Researcher: The target is an integrase arm-type DNA-binding domain-containing protein from Gammaproteobacteria.

Target sequence: MPRITRPLSPTEIKAAKPKEKEYTLCDGAGLELVIKPNGSKLWRLRYYRPLTKQRNMISFGSWPEMSLAEAREKRSEAKSLLLQSIDPQHVPAWNEEVQKPAQRKALRVFCCP

Starting minibinder sequence: SSRLEIAIRLLDILEYLLDVLEERGEPIEVVDRIYELVYNNRLDEAFKIGIRYIEKLMKKYPDDYELQENLKEALRDAKYYYRKLRQ

Predicted starting complex, target first:
Amino acid sequence: MPRITRPLSPTEIKAAKPKEKEYTLCDGAGLELVIKPNGSKLWRLRYYRPLTKQRNMISFGSWPEMSLAEAREKRSEAKSLLLQSIDPQHVPAWNEEVQKPAQRKALRVFCCP
Amino acid sequence: SSRLEIAIRLLDILEYLLDVLEERGEPIEVVDRIYELVYNNRLDEAFKIGIRYIEKLMKKYPDDYELQENLKEALRDAKYYYRKLRQ
């Protein structure tokens, strides 16, 4: 169930156990955590593509290496790119550039003055 | 910047609305139109249509109390950021 008002907590994430099939926990606004049967917990973003008018999905990190707060920051950064008609999946350095301190790129990618 | 933040918050609301519509088999054309307005930097129009649409959904599903609470929060957020846009 998608929710704008019931975000995940770190406690819920820590408590999530693997099952026979992978399943998702939703933070809202397109951010999801995928729980794999092997116990891996992977961050995934579902978003609306500006060019195709279709939803897309990208994976961009793992719990606990990337915290919930960091994953939420990545969600906002991806949406900043989308507002400039840049699809995050097509930026070769997206994961590398976004995983660095990315303040310089945010200044250059504003949608409109 | 304030305008960028405002646009991002509207996109977050739209992702939620898509999930609501998809779950219920509802048409998504109104939300598609709002996305198009946002991506063309027509935020004032996007917010006006978005707020009206959230209110319509609240009237359509009056007995779904969980949905009502989520839509009330989305509406509050949309109205808050629309006021910021117009300052």

Modeller: Every structure and binding outcome here is a computed prediction, not a measurement.

Researcher: What happens to binding when the binder carries D19L?

Modeller: It is predicted to go down. Asp19, on the binder's first helix, forms salt bridges with the target's Arg46 and Arg55. Leucine is similar in size but has no charge to offer those arginines, and the design finds no reliable placement on the target.

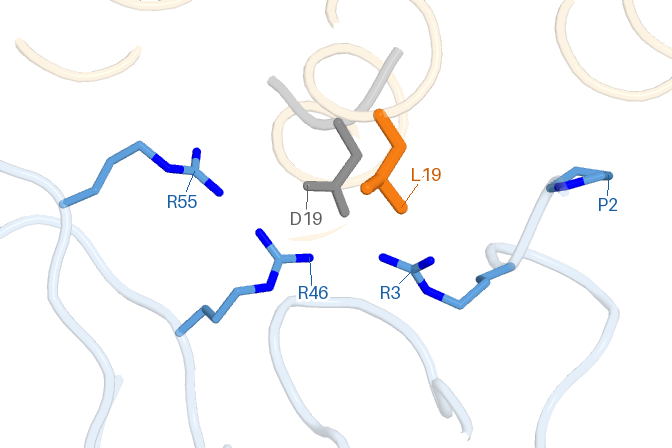
D19L near target Arg46 and Arg55, with the old side chain in gray, the new one in orange and target residues in blue. The close-ups each come from a single predicted structure, whose polar contacts are dashed; the text goes by what most predictions agree on, which may be fewer bonds.

Researcher: True or false: D19V+E36V strengthens binding.

Modeller: False; predicted binding gets weaker, with no dependable complex. Valine removes the same charge at binder position 19, while Glu36, on the second helix, only grazes target Lys53 to begin with. The lost salt bridges are the likelier cause, though the swaps are not separated.

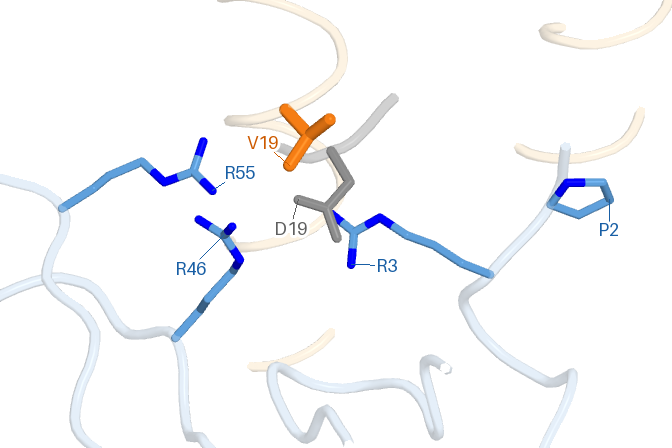
D19V beside target Arg46 and Arg55.

Researcher: Would ordering D12Q give me a better binder than I have now?

Modeller: No, the prediction is a worse one. Asp12, on the first helix, rests against target Ala29 and pairs with target Lys79. Glutamine stays polar but is longer and neutral, and the docking becomes uncertain, suggesting that charge or compact size matters here.

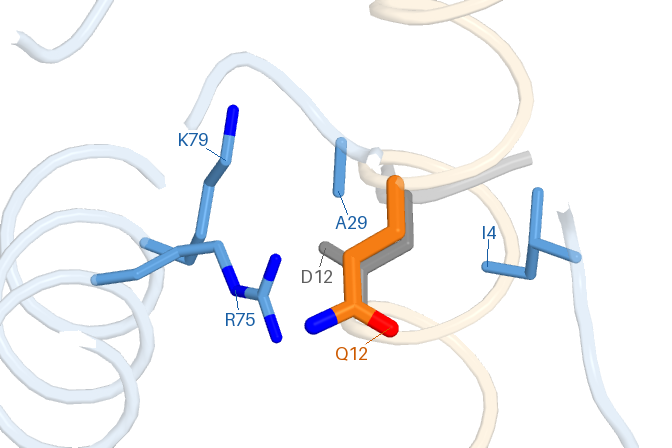
D12Q with target Ala29, Arg75 and Lys79.

Researcher: Does the N41M design still hold onto the target as well as before?

Modeller: Yes, about as well in the model. Binder position 41 lies in a loop, where neither asparagine nor methionine makes lasting contact with the target. With nothing gained, the starting design remains the incumbent.

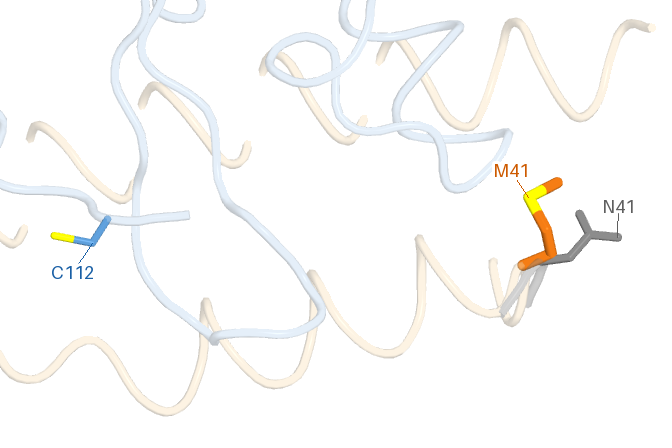
N41M shown with target Cys112.

Researcher: Does Y35L bind more tightly than the incumbent does?

Modeller: No, it is expected to bind less tightly. Tyr35, on the binder's second helix, lies against target Tyr48. Leucine is hydrophobic but lacks the broad aromatic face, which may be why no convincing bound arrangement emerges.

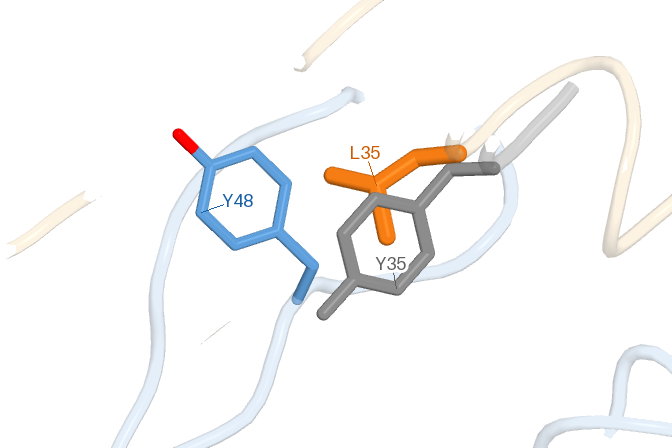
Y35L next to target Tyr48.

Researcher: Would E15Y tighten or loosen the grip?

Modeller: Loosen it, by prediction. Glu15, on the first helix, touches target Ala29, hydrogen-bonds to the backbone of target Tyr48, and holds target Arg55 through a salt bridge and a backbone hydrogen bond. A bulky neutral ring probably cannot sustain that network, and the binder's position is left unresolved.

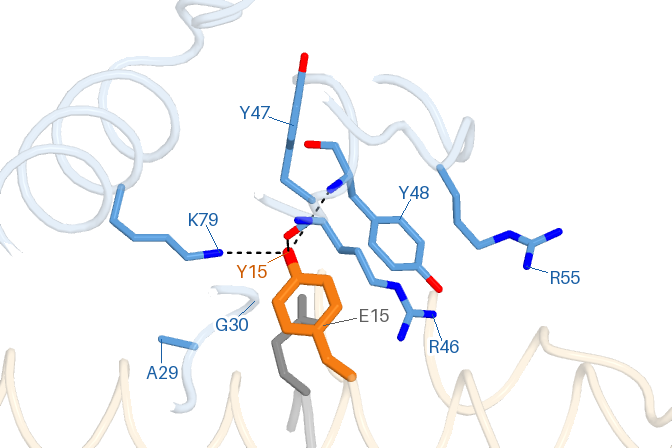
E15Y among target Ala29, Tyr48, Arg55 and Lys79.

Researcher: What happens to binding with E15L+D19N?

Modeller: Computed binding goes down, and no clear docking remains. Both swaps neutralize binder acids that face target Arg55, and Asp19's bridge to target Arg46 is no longer possible either. This basic patch seems to want negative partners, but the blame cannot be divided.

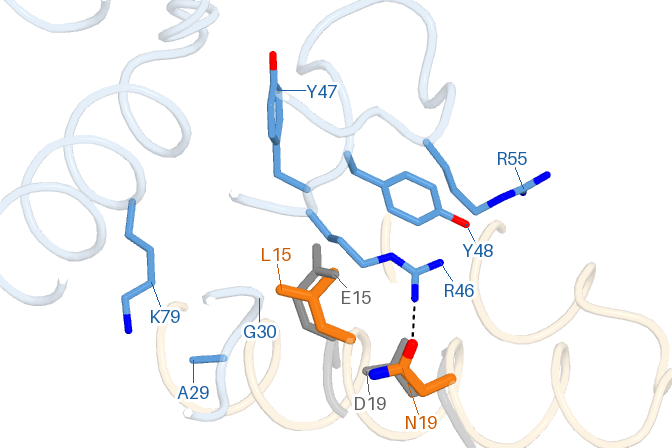
E15L+D19N with target Arg46, Tyr48 and Arg55.

Researcher: True or false: Y35N strengthens binding.

Modeller: False; modelled binding gets weaker. Small, polar asparagine offers little surface to replace the binder's ring against target Tyr48. As with leucine, the complex cannot be placed reliably, which again hints that the ring matters.

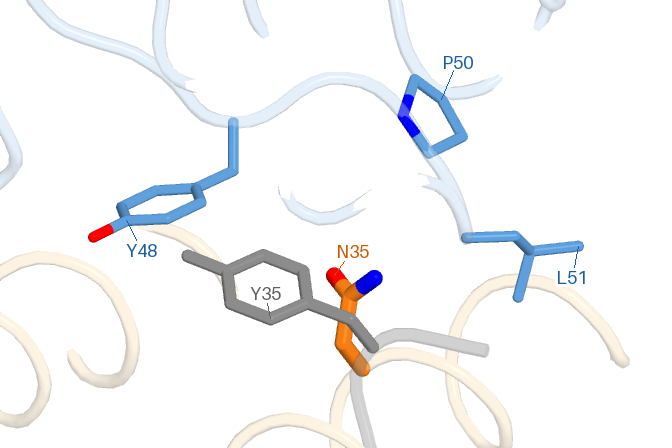
Y35N near target Tyr48, Pro50 and Leu51.

Researcher: Would ordering N70L give me a better binder?

Modeller: No, it is predicted to be worse, with no trustworthy bound position. Asn70, on the binder's fourth helix, only brushes target Arg3, Ile4 and Thr5, so its contacts do not explain the loss.

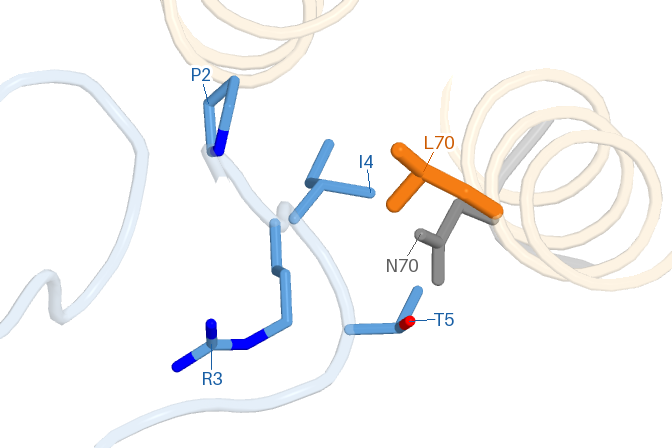
N70L laid onto the earlier design's pose, beside target Arg3, Ile4 and Thr5.

Researcher: Does E73A still hold on as well as before?

Modeller: Yes, the predicted hold is about the same. Glu73, also on the fourth helix, has no consistent target partner, and alanine merely skims target Pro2. The acid appears dispensable, and the starting design is still the incumbent.

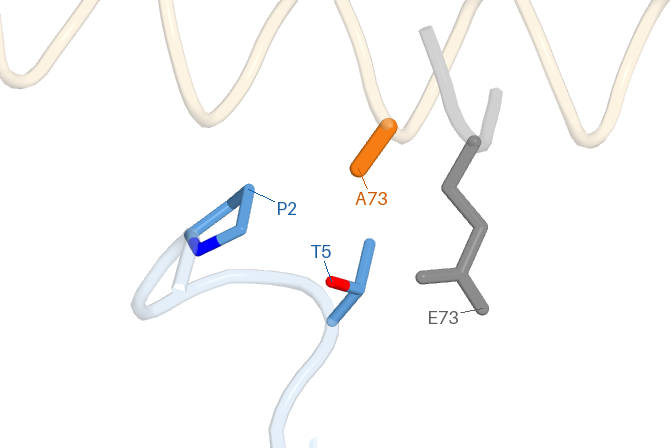
E73A with target Pro2 and Thr5.

Researcher: Does E15D+Y39F bind more tightly than the incumbent?

Modeller: Yes, far more tightly in the prediction, and it becomes the incumbent. The binder's shorter Asp15 stays against target Ala29 but trades its links to target Tyr48 and Arg55 for a salt bridge with Lys79. On the second helix, Phe39 loses tyrosine's hydrogen bond to the target's Tyr48 backbone while still nestling among target Tyr48, Pro50, Leu82 and Leu83. Binder Leu18 also gains contact with that Tyr48. The shorter acid may seat the helix better, and phenylalanine may suit the largely nonpolar patch, but neither swap can take the credit alone.

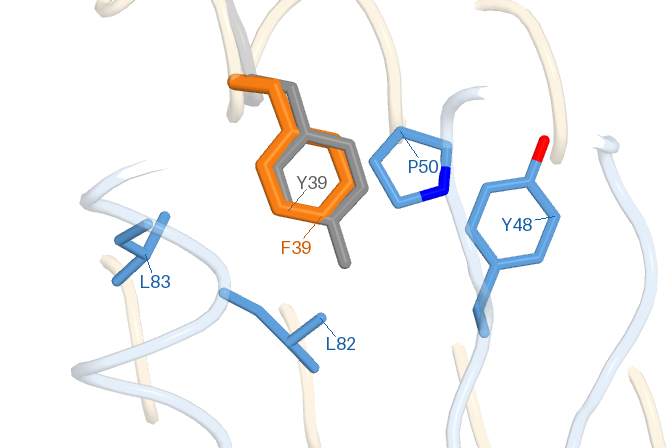
Y39F among target Tyr48, Pro50, Leu82 and Leu83.

Researcher: Would D15L tighten or loosen that design's grip?

Modeller: Loosen it greatly, the model says. Leucine could in principle cover target Ala29, but it cannot replace the salt bridge from binder Asp15 to target Lys79. No credible complex forms, consistent with a need for an acid here.

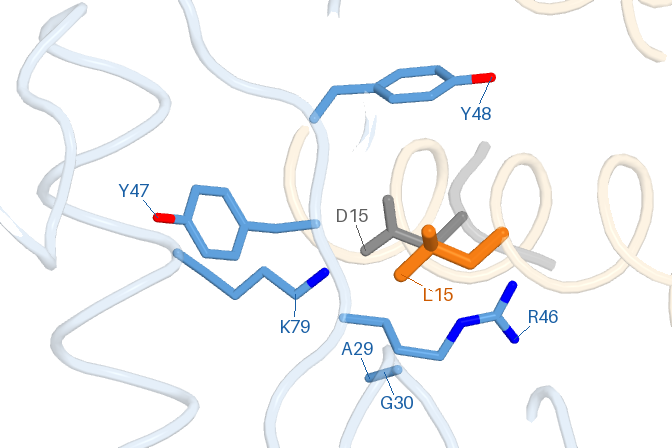
D15L with target Ala29, Tyr48 and Lys79.

Researcher: What happens to binding with Y35M?

Modeller: It is expected to go down. The design still docks, and binder Met35 leans on target Tyr48 as the tyrosine does. Simply reaching that residue seems insufficient; a flat, rigid ring probably fits it better than a flexible chain.

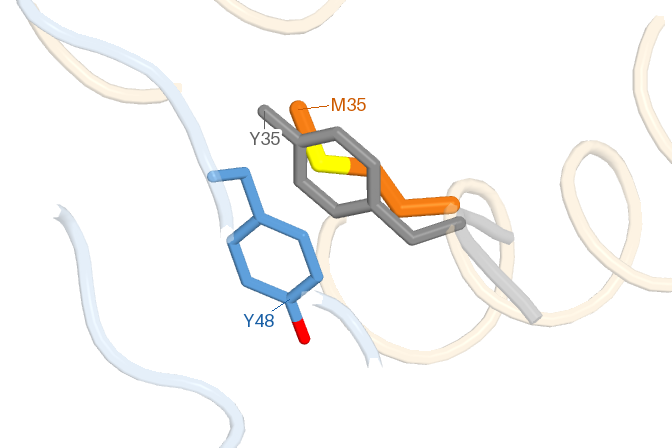
Y35M next to target Tyr48.

Researcher: True or false: D12F+E73Y strengthens binding.

Modeller: False; computed binding gets much weaker, and the binder has no settled placement. Phenylalanine puts a large neutral ring where binder Asp12 meets target Ala29 and Lys79, whereas binder Glu73 only grazes target Arg3. Given D12Q, position 12 is the likelier culprit, although the new tyrosine may contribute.

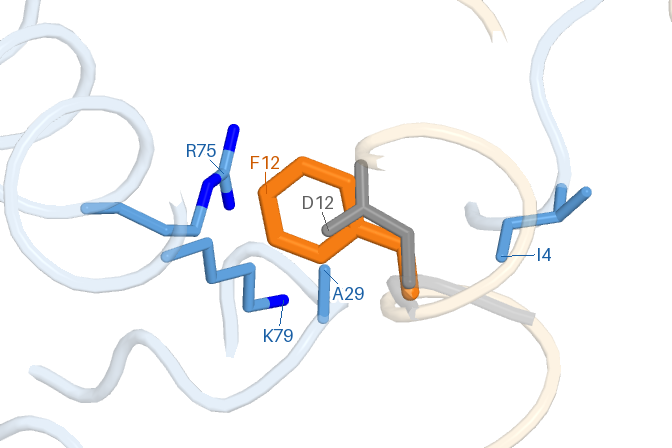
D12F laid onto the earlier design's pose, with target Ala29, Arg75 and Lys79.

Researcher: Would ordering E73R give me a better binder than I have now?

Modeller: Yes, a better one by prediction, so E73R joins E15D+Y39F in the incumbent. Where glutamate hardly reaches target Arg3, arginine lies against target Ile4, perhaps helped by its long side chain. Elsewhere, binder Asp15 gains a backbone hydrogen bond with target Arg55, binder Tyr16 meets target Thr5, and binder Asp32 forms a salt bridge with target Lys53. Binder Phe39 loses contact with target Tyr48 and Leu82, so the benefit may reflect a wider shift in fit.

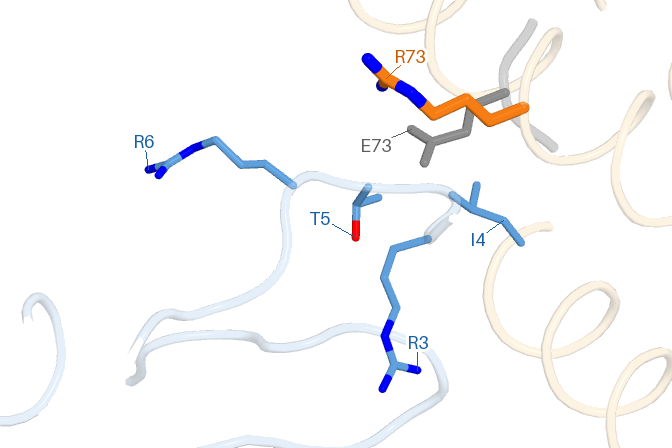
E73R alongside target Arg3, Ile4, Thr5 and Arg6.

Researcher: Does D32G still hold on as well as before?

Modeller: No, it is predicted to hold on less well. Asp32, on the binder's second helix, presses against and hydrogen-bonds to target Tyr48, besides pairing with target Lys53. Glycine retains only a faint touch on that tyrosine and may also destabilize the helix.

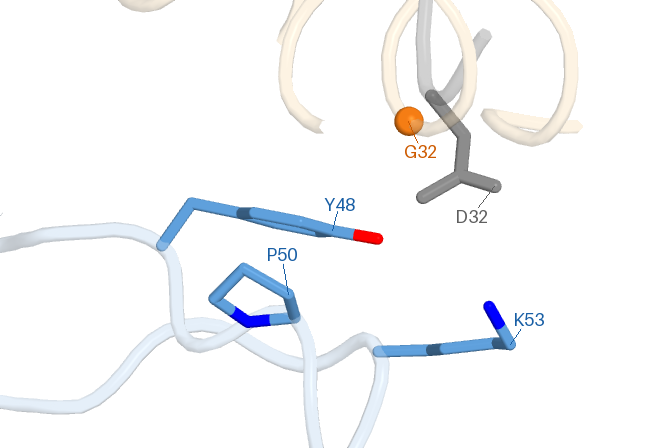
D32G with target Tyr48, Pro50 and Lys53.

Researcher: Does Y16D bind more tightly than the incumbent?

Modeller: Yes, more tightly in the model, and the swap is carried forward. Tyr16, on the first helix, rests on target Ile4 and Thr5. Aspartate keeps the Ile4 contact and adds a hydrogen bond to the backbone of target Ala29. Binder Ile13 and Ala74 both part from target Ile4, and binder Asp15 loses its backbone hydrogen bond with target Arg55. The new bond, and perhaps extra negative charge near a basic surface, may outweigh those losses.

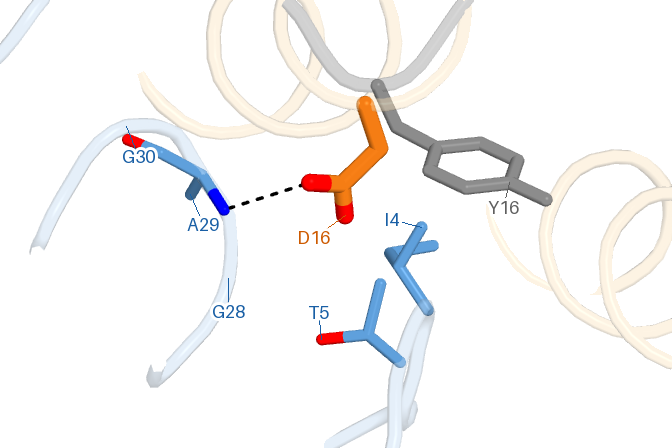
Y16D near target Ile4, Thr5 and Ala29.

Researcher: Would D15N tighten or loosen the grip?

Modeller: Loosen it sharply, according to the prediction, leaving no reliable docking. Asparagine nearly matches the shape of binder Asp15, which sits against target Ala29, but cannot form its salt bridge with target Lys79. That points strongly to the charge itself.

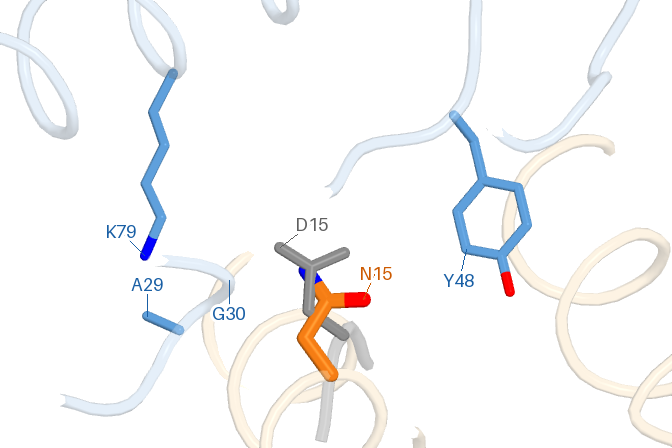
D15N with target Ala29, Gly30, Tyr48 and Lys79.

Researcher: Which design is best overall?

Modeller: The incumbent, E15D+Y16D+Y39F+E73R, is predicted to bind far better than the starting design, with a confidently modelled interface.

Its sequence: SSRLEIAIRLLDILDDLLDVLEERGEPIEVVDRIYELVFNNRLDEAFKIGIRYIEKLMKKYPDDYELQENLKRALRDAKYYYRKLRQ

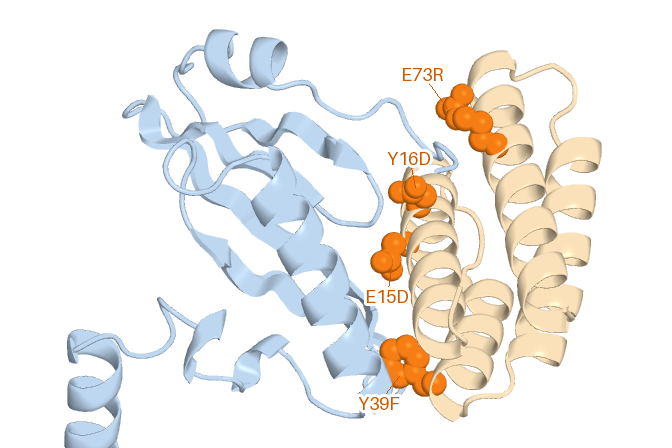
The whole final complex, with the target in pale blue, the binder in pale orange and the E15D+Y16D+Y39F+E73R side chains as orange spheres.

Researcher: What does this target want from a binder?

Modeller: The predictions favor a row of acids along the binder's first helix. Asp12 and Asp15 pair with target Lys79, Asp19 with target Arg46 and Arg55, and Glu22 with that same Arg55, while Asp16 bonds to the target's Ala29 backbone. On the second helix, Asp32 and Glu36 pair with target Lys53.

They also favor nonpolar packing beside those charges: an aromatic ring at binder position 35 against target Tyr48 and Pro50, and Phe39 against target Pro50, Leu82 and Leu83, though that phenylalanine is only seen in designs descended from E15D+Y39F. Binder Leu4, Ala7, Ile8 and Leu11 cover the target helix around Lys79 and Leu83, but no swap tests them. At binder position 73, arginine does best, and in the final design it hydrogen-bonds to the backbone of target Ile4.

The predictions argue against neutralizing binder positions 12, 15 or 19, even with a similar amide, and against replacing the binder's Tyr35 with a nonaromatic side chain, Asp32 with glycine or Asn70 with leucine. Above all, they favor keeping negative charge opposite the target's lysines and arginines.